# Designing a minibinder for a DUF732 protein

A phenylalanine lies in the middle of a helical patch on our target, a DUF732 domain-containing protein from Actinomycetes. Around it are a tryptophan, several aliphatic side chains and a scattering of charges. We follow a 63-residue minibinder as swaps are tried against this patch. All structures and binding outcomes here are computed predictions, with no affinity measurements behind them.

Target sequence: MFGGAVVSAPRAAAACNLTPADDQYVKLLAQNKMVHNADYSDCHEAAEGRWFADQVRANPNPYGEGQELINMITRTTPMSQAQAEWEVESAIFVYAPDLIPKIKAQAGQQGPPPA

Starting binder: MSDEEILLVFRYLIKILLEDILGSPDIESEQDFTDEEKDKARELAQEFIKNNPPYSEFFEEIL

Predicted structure:
Amino acid sequence: MFGGAVVSAPRAAAACNLTPADDQYVKLLAQNKMVHNADYSDCHEAAEGRWFADQVRANPNPYGEGQELINMITRTTPMSQAQAEWEVESAIFVYAPDLIPKIKAQAGQQGPPPA
Amino acid sequence: MSDEEILLVFRYLIKILLEDILGSPDIESEQDFTDEEKDKARELAQEFIKNNPPYSEFFEEIL
Repeated sequence: MFGGAVVSAPRAAAACNLTPADDQYVKLLAQNKMVHNADYSDCHEAAEGRWFADQVRANPNPYGEGQELINMITRTTPMSQAQAEWEVESAIFVYAPDLIPKIKAQAGQQGPPPA
Repeated sequence: MSDEEILLVFRYLIKILLEDILGSPDIESEQDFTDEEKDKARELAQEFIKNNPPYSEFFEEIL
């Protein structure tokens, strides 16, 4: 059944050339007890993180894209909300830190008005 | 900074970011810090930010 063009987290078996940023991302995910079975490698995990950052960078609303990615993870995996938030935020922190000020500005626009 | 110190700084800064931008208001992060870890992380984060300009624009206002 074809449900349209859905881009999920990549299954990339890209060449395993881990950069220092990739190593940091893998370590950050381990801190939240993110369970990957023996079939996942550090290369697969880093490729997913880079993919998250690429999606966020490509969207004119990177705050909204970050929220959509978190929701996708919680719908398609057994990860908790906290784990999904950590996974996406760590990817942005490591791979796209230049986007952080824009994401904060957009989050402020989406927040409820002060009392 | 050692590898362990870098990881402590990253955990600390990412928890701050979650609280400020992407985190849900009722969801606690699973990152726990002792008081000693918080004090060490704050000192090391100031050095990290100074040496890594992409991070300094945001975190100088928070720290």

In the starting model, the binder's first helix lies across the target's Leu28, Trp86, Glu89 and Phe93. The following loop passes the target's Ala82 and Glu85, while the third helix approaches Phe93 from the side of Pro97 and Ile100. Each mutant carries a single swap in the binder and is compared with the parent sequence, meaning the best design so far.

## 1. What does swapping isoleucine 27 to valine do?

Result: The mutant ranks about level with the parent sequence, which stays in place.

Binder Ile27 sits in the loop and rests against the target's Gln81 and Ala82. Valine is also branched and nonpolar, and it reaches the same residues despite being a carbon smaller. In this setting, the extra carbon seems to add little.

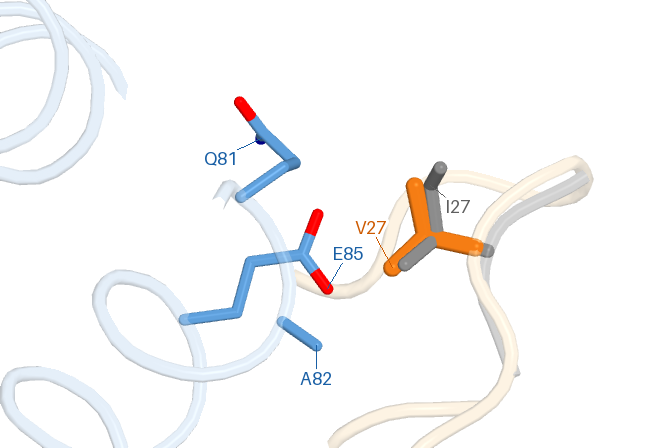
Isoleucine 27 to valine beside the target's Gln81, Ala82 and Glu85, with the old side chain in gray, the new one in orange and target residues in blue. Each close-up shows one of several predicted models, with close polar atoms joined by dashes; a bond that most other predictions lack is treated as absent in the text.

## 2. How does glutamate 30 to asparagine fare?

Result: The prediction is essentially unchanged, and the swap is not kept.

Binder Glu30, also in the loop, only grazes the target's Asn32, Ser80, Ala82 and Gln83. The shorter, neutral asparagine finds no lasting partner. The first helix trades some packing on the target's Glu89 for other contacts nearby. Such a marginal position apparently has little to lose with its charge.

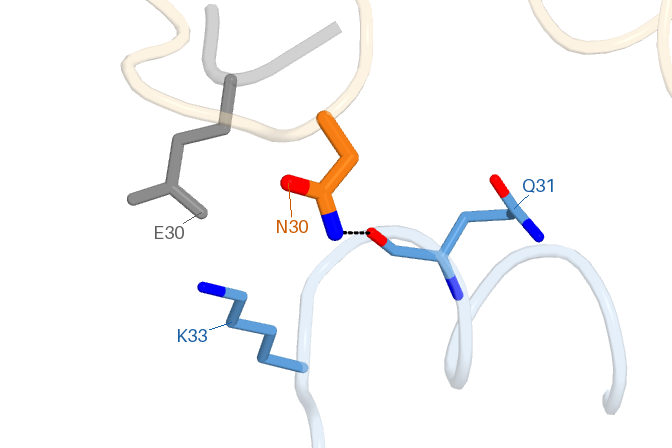
Glutamate 30 to asparagine near the target's Gln31 and Lys33, with the old binder overlaid on the new pose.

## 3. What follows from tyrosine 55 to arginine?

Result: This mutant is a far poorer predicted binder and is dropped.

From the third helix, binder Tyr55 lays its ring against the target's Phe93 and Pro97 and hydrogen-bonds to the backbone of Phe93. With arginine, the binder cannot be placed reliably, so there are no new contacts to read. A flexible, charged chain is probably a poor substitute for a flat ring on this nonpolar surface.

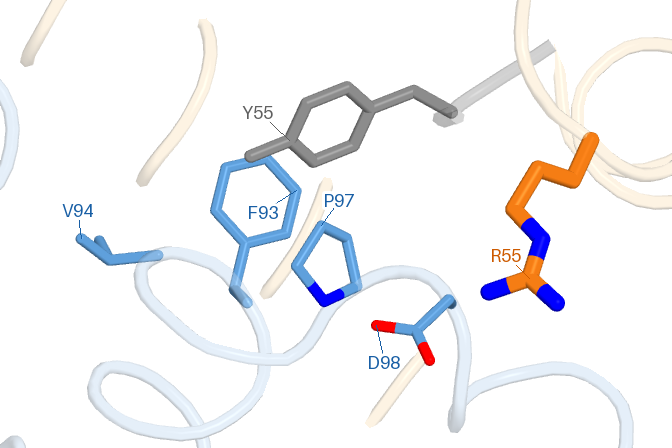
Tyrosine 55 to arginine, overlaid on the earlier design's pose beside the target's Phe93, Val94, Pro97 and Asp98.

## 4. And tyrosine 55 to phenylalanine?

Result: The mutant comes out behind in the prediction, so tyrosine stays.

Phenylalanine keeps the packing on the target's Phe93 and Pro97 and adds Ile100. Without a hydroxyl, however, it cannot make the hydrogen bond to the Phe93 backbone. The salt bridge from binder Asp20 to target Lys104 also disappears. Together with the arginine mutant, this suggests that both ring and hydroxyl contribute, the ring covering the surface and the hydroxyl fixing its position.

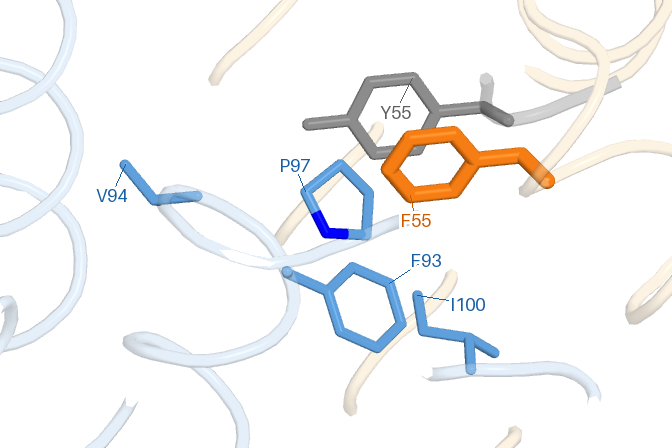
Tyrosine 55 to phenylalanine beside the target's Phe93, Val94, Pro97 and Ile100.

## 5. What happens with serine 24 to lysine?

Result: The two designs score about the same, and the parent sequence is retained.

In the loop, binder Ser24 hydrogen-bonds to the target's Gln81 and Glu85. Lysine instead forms a salt bridge with Glu85 and a hydrogen bond to Gln67, while binder Leu17 loses its hold on the target's Glu89 and Phe93. A positive charge suits the acidic neighbor, but the gains and losses appear to cancel.

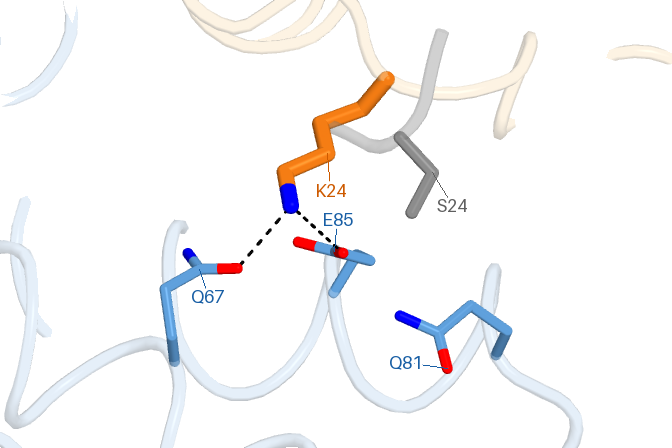
Serine 24 to lysine among the target's Gln67, Gln81 and Glu85.

## 6. How does isoleucine 14 to leucine compare?

Result: Leucine ranks worse and is not carried forward.

Binder Ile14 occupies the center of the first helix's contact face, touching the target's Leu28, Trp86, Glu89, Ser90 and Phe93. Leucine touches them all too, but binder Leu17, a turn away, slips off Glu89 and Phe93. The lysine mutant loses those same contacts without penalty, so they are not a full explanation. Leucine branches farther from the backbone than isoleucine, and that shape may fit this enclosed spot less well.

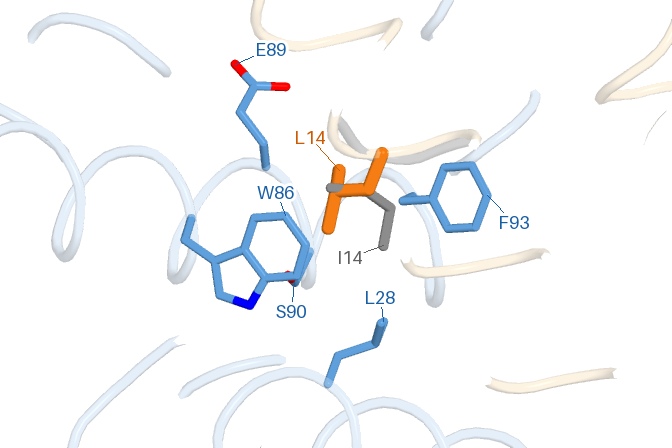
Isoleucine 14 to leucine surrounded by the target's Leu28, Trp86, Glu89, Ser90 and Phe93.

## 7. What comes of phenylalanine 10 to arginine?

Result: The mutant scores far below the parent sequence and is set aside.

Binder Phe10, on the first helix, lies against the target's Gln24, Leu28 and Phe93. The arginine version yields no dependable model of the complex. The likely difficulty is pushing a long, charged group against Leu28 and Phe93, which offer nothing to replace the water it would give up.

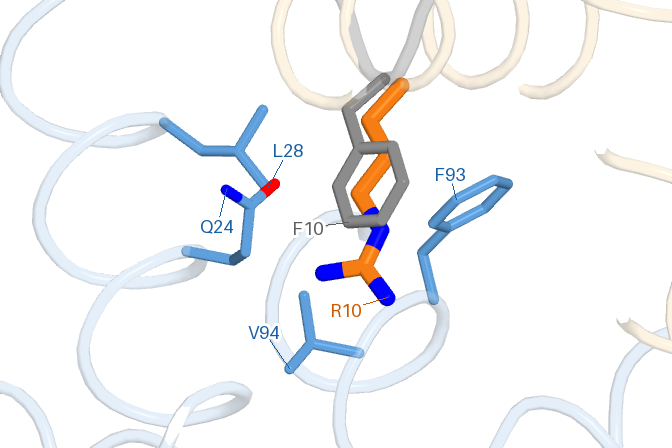
Phenylalanine 10 to arginine near the target's Gln24, Leu28, Phe93 and Val94.

## 8. What is the effect of leucine 18 to tyrosine?

Result: Tyrosine makes a poorer predicted binder, so the parent sequence stands.

Binder Leu18 points from the first helix toward the target's Glu85, Trp86 and Glu89. Of these, tyrosine keeps only Glu89, and neighboring binder Leu17 loses contact with that glutamate. The larger side chain thus touches less of the target, which suggests that a rigid ring cannot settle into this space.

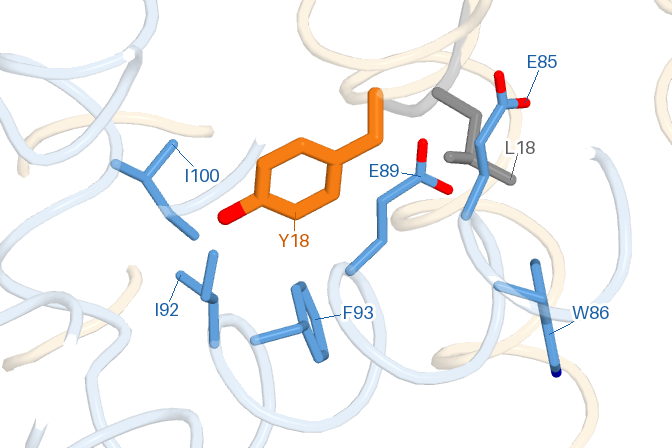
Leucine 18 to tyrosine near the target's Glu85, Trp86, Glu89 and Phe93.

## 9. Where does leucine 17 to methionine leave the design?

Result: This mutant comes out ahead in the prediction and becomes the parent sequence.

Both side chains reach from the first helix to the target's Glu89, Phe93 and Ile100. Methionine is unbranched and more flexible, and may mold itself better to that surface. Nearby, binder Ile21 exchanges target Glu89 for Tyr63, and binder Leu22 gains target Glu85 but loses a backbone hydrogen bond to Gln67. Similar shifts occur in mutants that gain nothing, so the side chain's own fit is the more plausible cause.

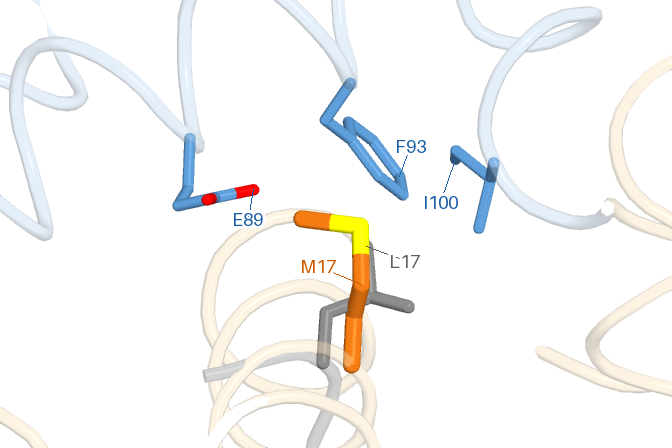
Leucine 17 to methionine against the target's Glu89, Phe93 and Ile100.

## 10. What about methionine 17 to arginine?

Result: Arginine ranks far worse, and methionine remains.

Binder Met17 covers the target's Phe93 and Ile100 as well as touching Glu89. Arginine could in principle pair with that glutamate, yet the prediction finds no trustworthy placement for the binder. Since leucine and methionine are both accommodated, the position seems to need a nonpolar side chain despite the acid next door.

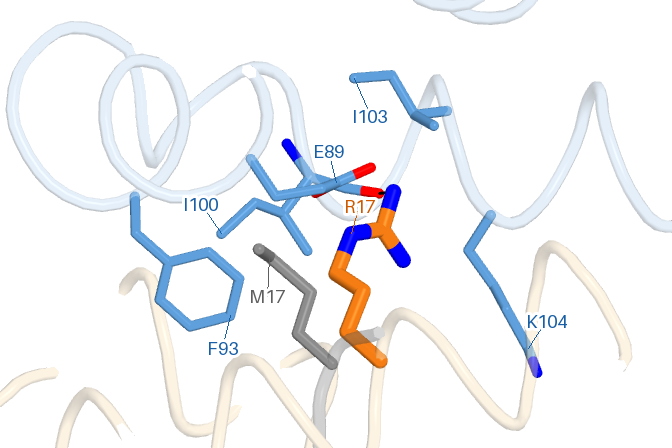
Methionine 17 to arginine near the target's Glu89, Phe93, Ile100 and Lys104.

## 11. How does leucine 18 to valine turn out?

Result: The mutant is a better predicted binder, and Val18 joins Met17 in the parent sequence.

Before the swap, binder Leu18 touches the target's Trp86 and Glu89, whereas valine touches only Glu89. The contacts alone therefore do not account for the gain. Tyrosine's earlier setback points to limited room, however, and a compact side chain may let the helix sit more comfortably.

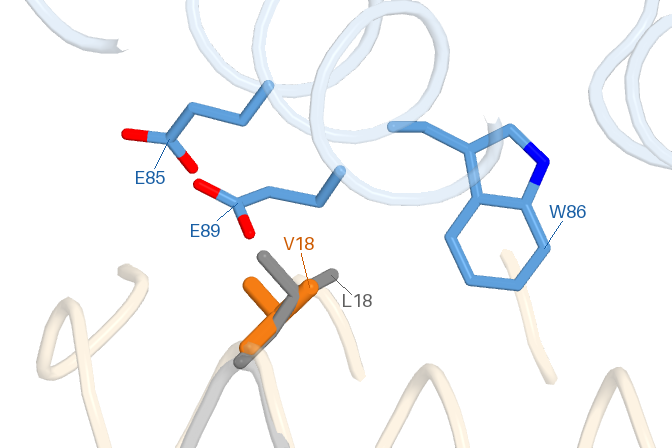
Leucine 18 to valine beside the target's Glu85, Trp86 and Glu89.

## 12. What does isoleucine 27 to valine do in this parent sequence?

Result: Here the mutant scores below the parent sequence and is not kept.

Binder Ile27 now only brushes the target's Ala82 and Trp86. Valine settles against Gln81 and Ala82, but binder Asp20 stops packing on target Lys104, and binder Ile21 leaves target Tyr63. A local gain may come at the price of shifting the first helix. The same swap is neutral in the starting design, so its effect seems to depend on the surrounding sequence.

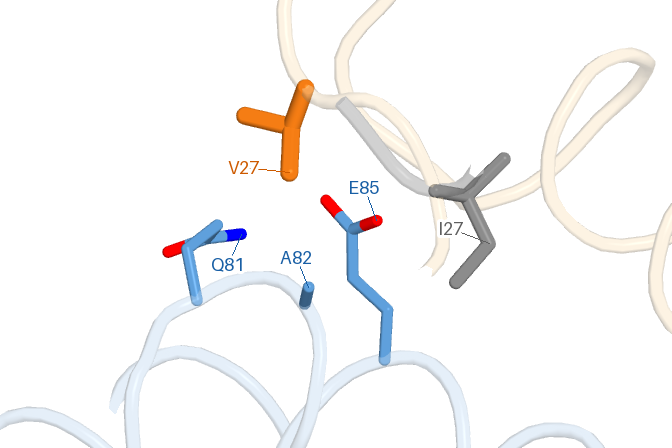
Isoleucine 27 to valine near the target's Gln81, Ala82 and Glu85, with the old binder overlaid on the new pose.

## 13. How does glutamine 31 to arginine perform?

Result: It falls far behind in the prediction, and glutamine is retained.

Binder Gln31 reaches from the loop to lie against the target's Trp86 and hydrogen-bond to Asn32. Arginine keeps neither interaction and forms no stable replacement. A neutral amide of moderate length appears to suit this spot, whereas a longer, positive chain may overshoot it or be repelled by the target's nearby Lys33.

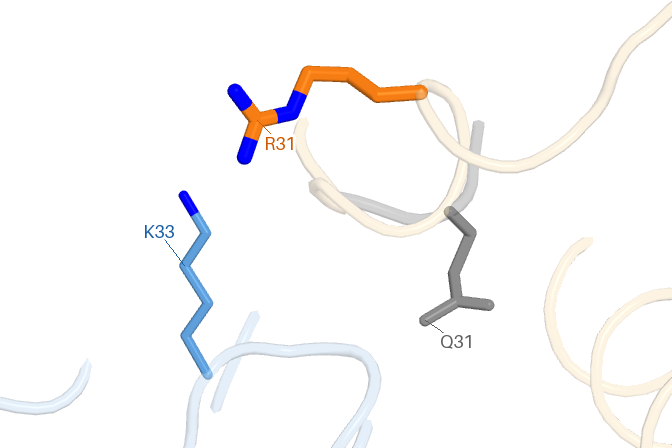
Glutamine 31 to arginine near the target's Lys33, with the old binder overlaid on the new pose.

## 14. What happens with serine 24 to aspartate?

Result: Aspartate gives a much poorer predicted binder and is discarded.

In this parent sequence, binder Ser24 makes only glancing contact with the target's Glu85. Asp24 forms a backbone hydrogen bond to that residue, but also brings a negative charge close to it. Binder Asp20 loses its salt bridge and packing with target Lys104. Repulsion between the acids is a reasonable inference, consistent with lysine being tolerated here in the starting design.

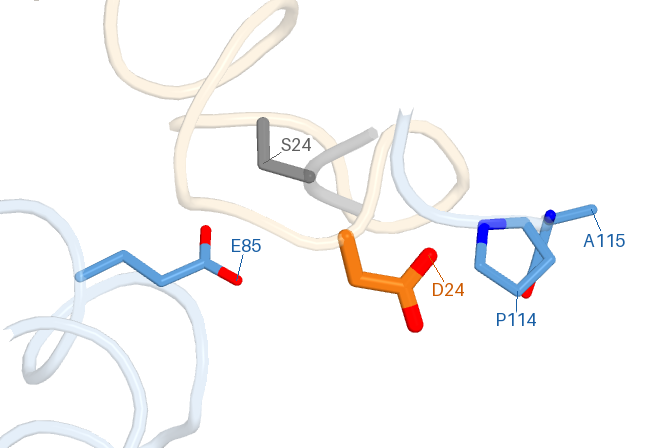
Serine 24 to aspartate near the target's Glu85, Pro114 and Ala115.

## 15. What does proline 54 to valine bring?

Result: The mutant scores above the parent sequence and takes its place.

Binder Pro54, in the third helix beside Tyr55, rests on the target's Pro97. Valine preserves that contact and extends it to Asp98. Its branched side chain may cover this edge of the site more fully. Replacing proline also frees the backbone, which could help the helix settle.

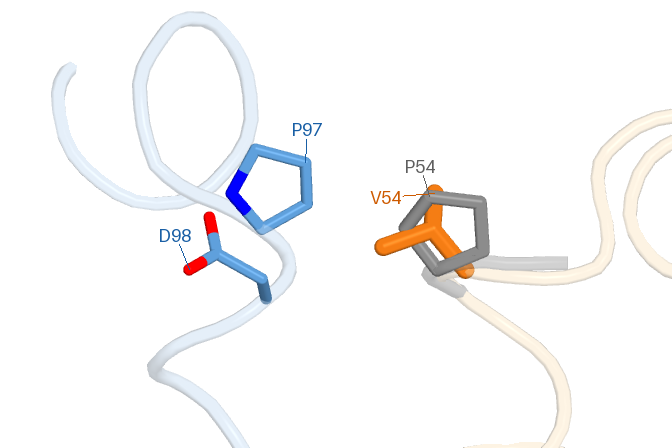
Proline 54 to valine against the target's Pro97 and Asp98.

## 16. How does glutamate 57 to tryptophan fare?

Result: This mutant ranks far worse, leaving the parent sequence unchanged.

Binder Glu57 lies on the third helix against the target's Pro101, while tryptophan moves over to Ile100. Binder Phe58 gains contact with target Phe93, but binder Asp20 loses its salt bridge, backbone hydrogen bond and packing with target Lys104. The bulky ring probably disturbs how the helices sit, costing more than its nonpolar contact returns.

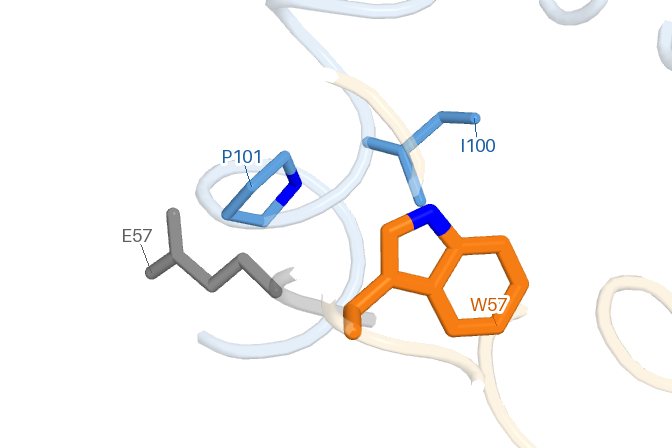
Glutamate 57 to tryptophan beside the target's Ile100 and Pro101.

## 17. What is the effect of aspartate 32 to proline?

Result: Proline makes a better predicted binder and is carried forward.

Neither residue at this binder loop position has a persistent contact with the target. The only change across the interface is that binder Leu7 leaves target Gln31, so contacts do not explain the improvement. Proline restricts the backbone and might steady the loop next to the binder's own Gln31. Removing a negative charge could also matter.

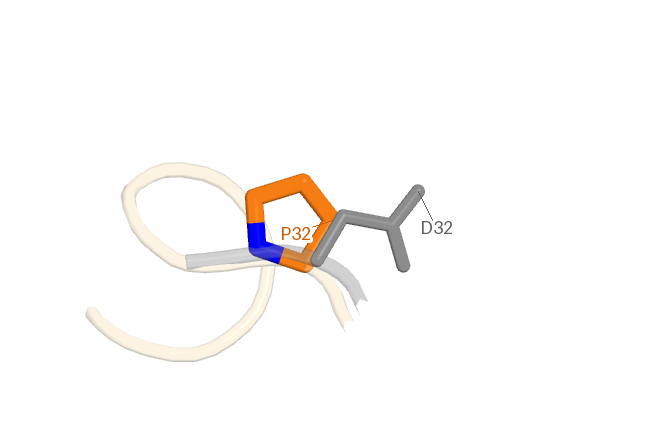
Aspartate 32 to proline, with no target residue close enough to be drawn.

## 18. With Val54 and Pro32 in place, what does isoleucine 27 to valine do?

Result: Valine comes out behind in the prediction, so isoleucine stays.

Binder Ile27 lightly touches the target's Ala82 and Trp86. Valine packs against Trp86, while binder Asp20 loses its backbone hydrogen bond to target Lys104. These small changes offer no clear explanation. Across the parent sequences tested, valine finds contacts of its own but never improves on isoleucine.

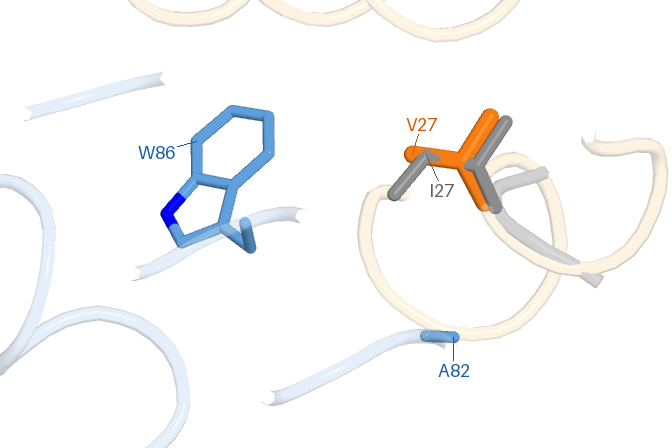
Isoleucine 27 to valine beside the target's Ala82 and Trp86.

## 19. What follows from phenylalanine 10 to alanine?

Result: The mutant ranks about the same as the parent sequence and is not adopted.

Binder Phe10 now touches the target's Gln24, Leu28, Phe93 and Val94. Alanine retains only Phe93, but binder Phe48 also comes into contact with that ring, perhaps compensating. Binder Asp20 again loses its backbone hydrogen bond to target Lys104, this time at no evident cost. Arginine's earlier penalty therefore probably reflects the charged chain it introduces more than the loss of the ring.

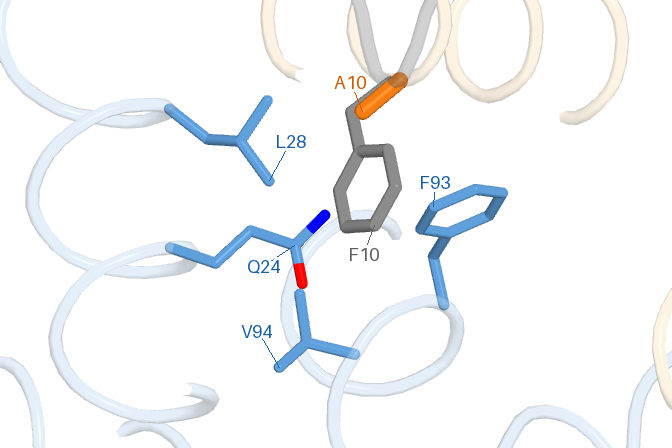
Phenylalanine 10 to alanine near the target's Gln24, Leu28, Phe93 and Val94.

## The resulting design

The best design carries leucine 17 to methionine, leucine 18 to valine, aspartate 32 to proline and proline 54 to valine. It is a far better predicted binder than the starting design, and its interface is modelled with confidence.

Final binder: MSDEEILLVFRYLIKIMVEDILGSPDIESEQPFTDEEKDKARELAQEFIKNNPVYSEFFEEIL

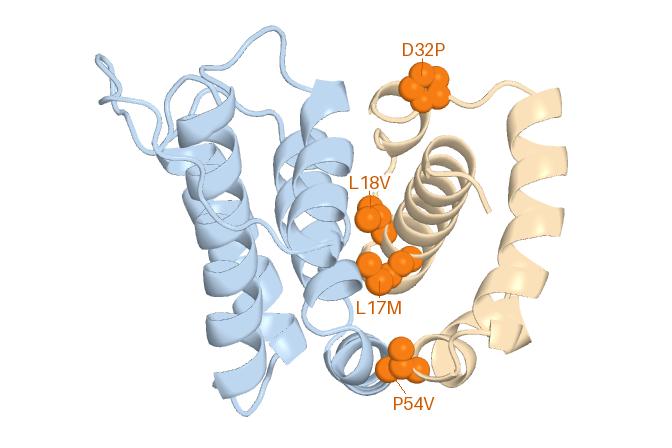
The whole final complex, with the target in pale blue, the binder in pale orange and side chains that differ from the start as orange spheres.

## What this target wants from a binder

The predictions favor a nonpolar face around the target's Phe93. On the binder's first helix, that means isoleucine rather than leucine at 14, flexible methionine at 17 and compact valine at 18. Position 10 accepts either phenylalanine or alanine. On the third helix, they favor tyrosine at 55, with its hydroxyl bonded to the Phe93 backbone, and valine at 54 against the target's Pro97 and Asp98.

At the edges, the preferred models keep binder Gln31 against target Trp86, with isoleucine at 27 and proline at 32 in the loop. They also keep the salt bridge from binder Asp20 to target Lys104. Its loss accompanies several poorer predictions, although no swap tests Asp20 directly.

The predictions disfavor arginine at binder positions 10, 17, 31 and 55, aspartate at 24 beside the target's Glu85, and large rings at 18 and 57. Overall, they favor side chains that match the shape and polarity of each spot over those that simply add bulk or charge.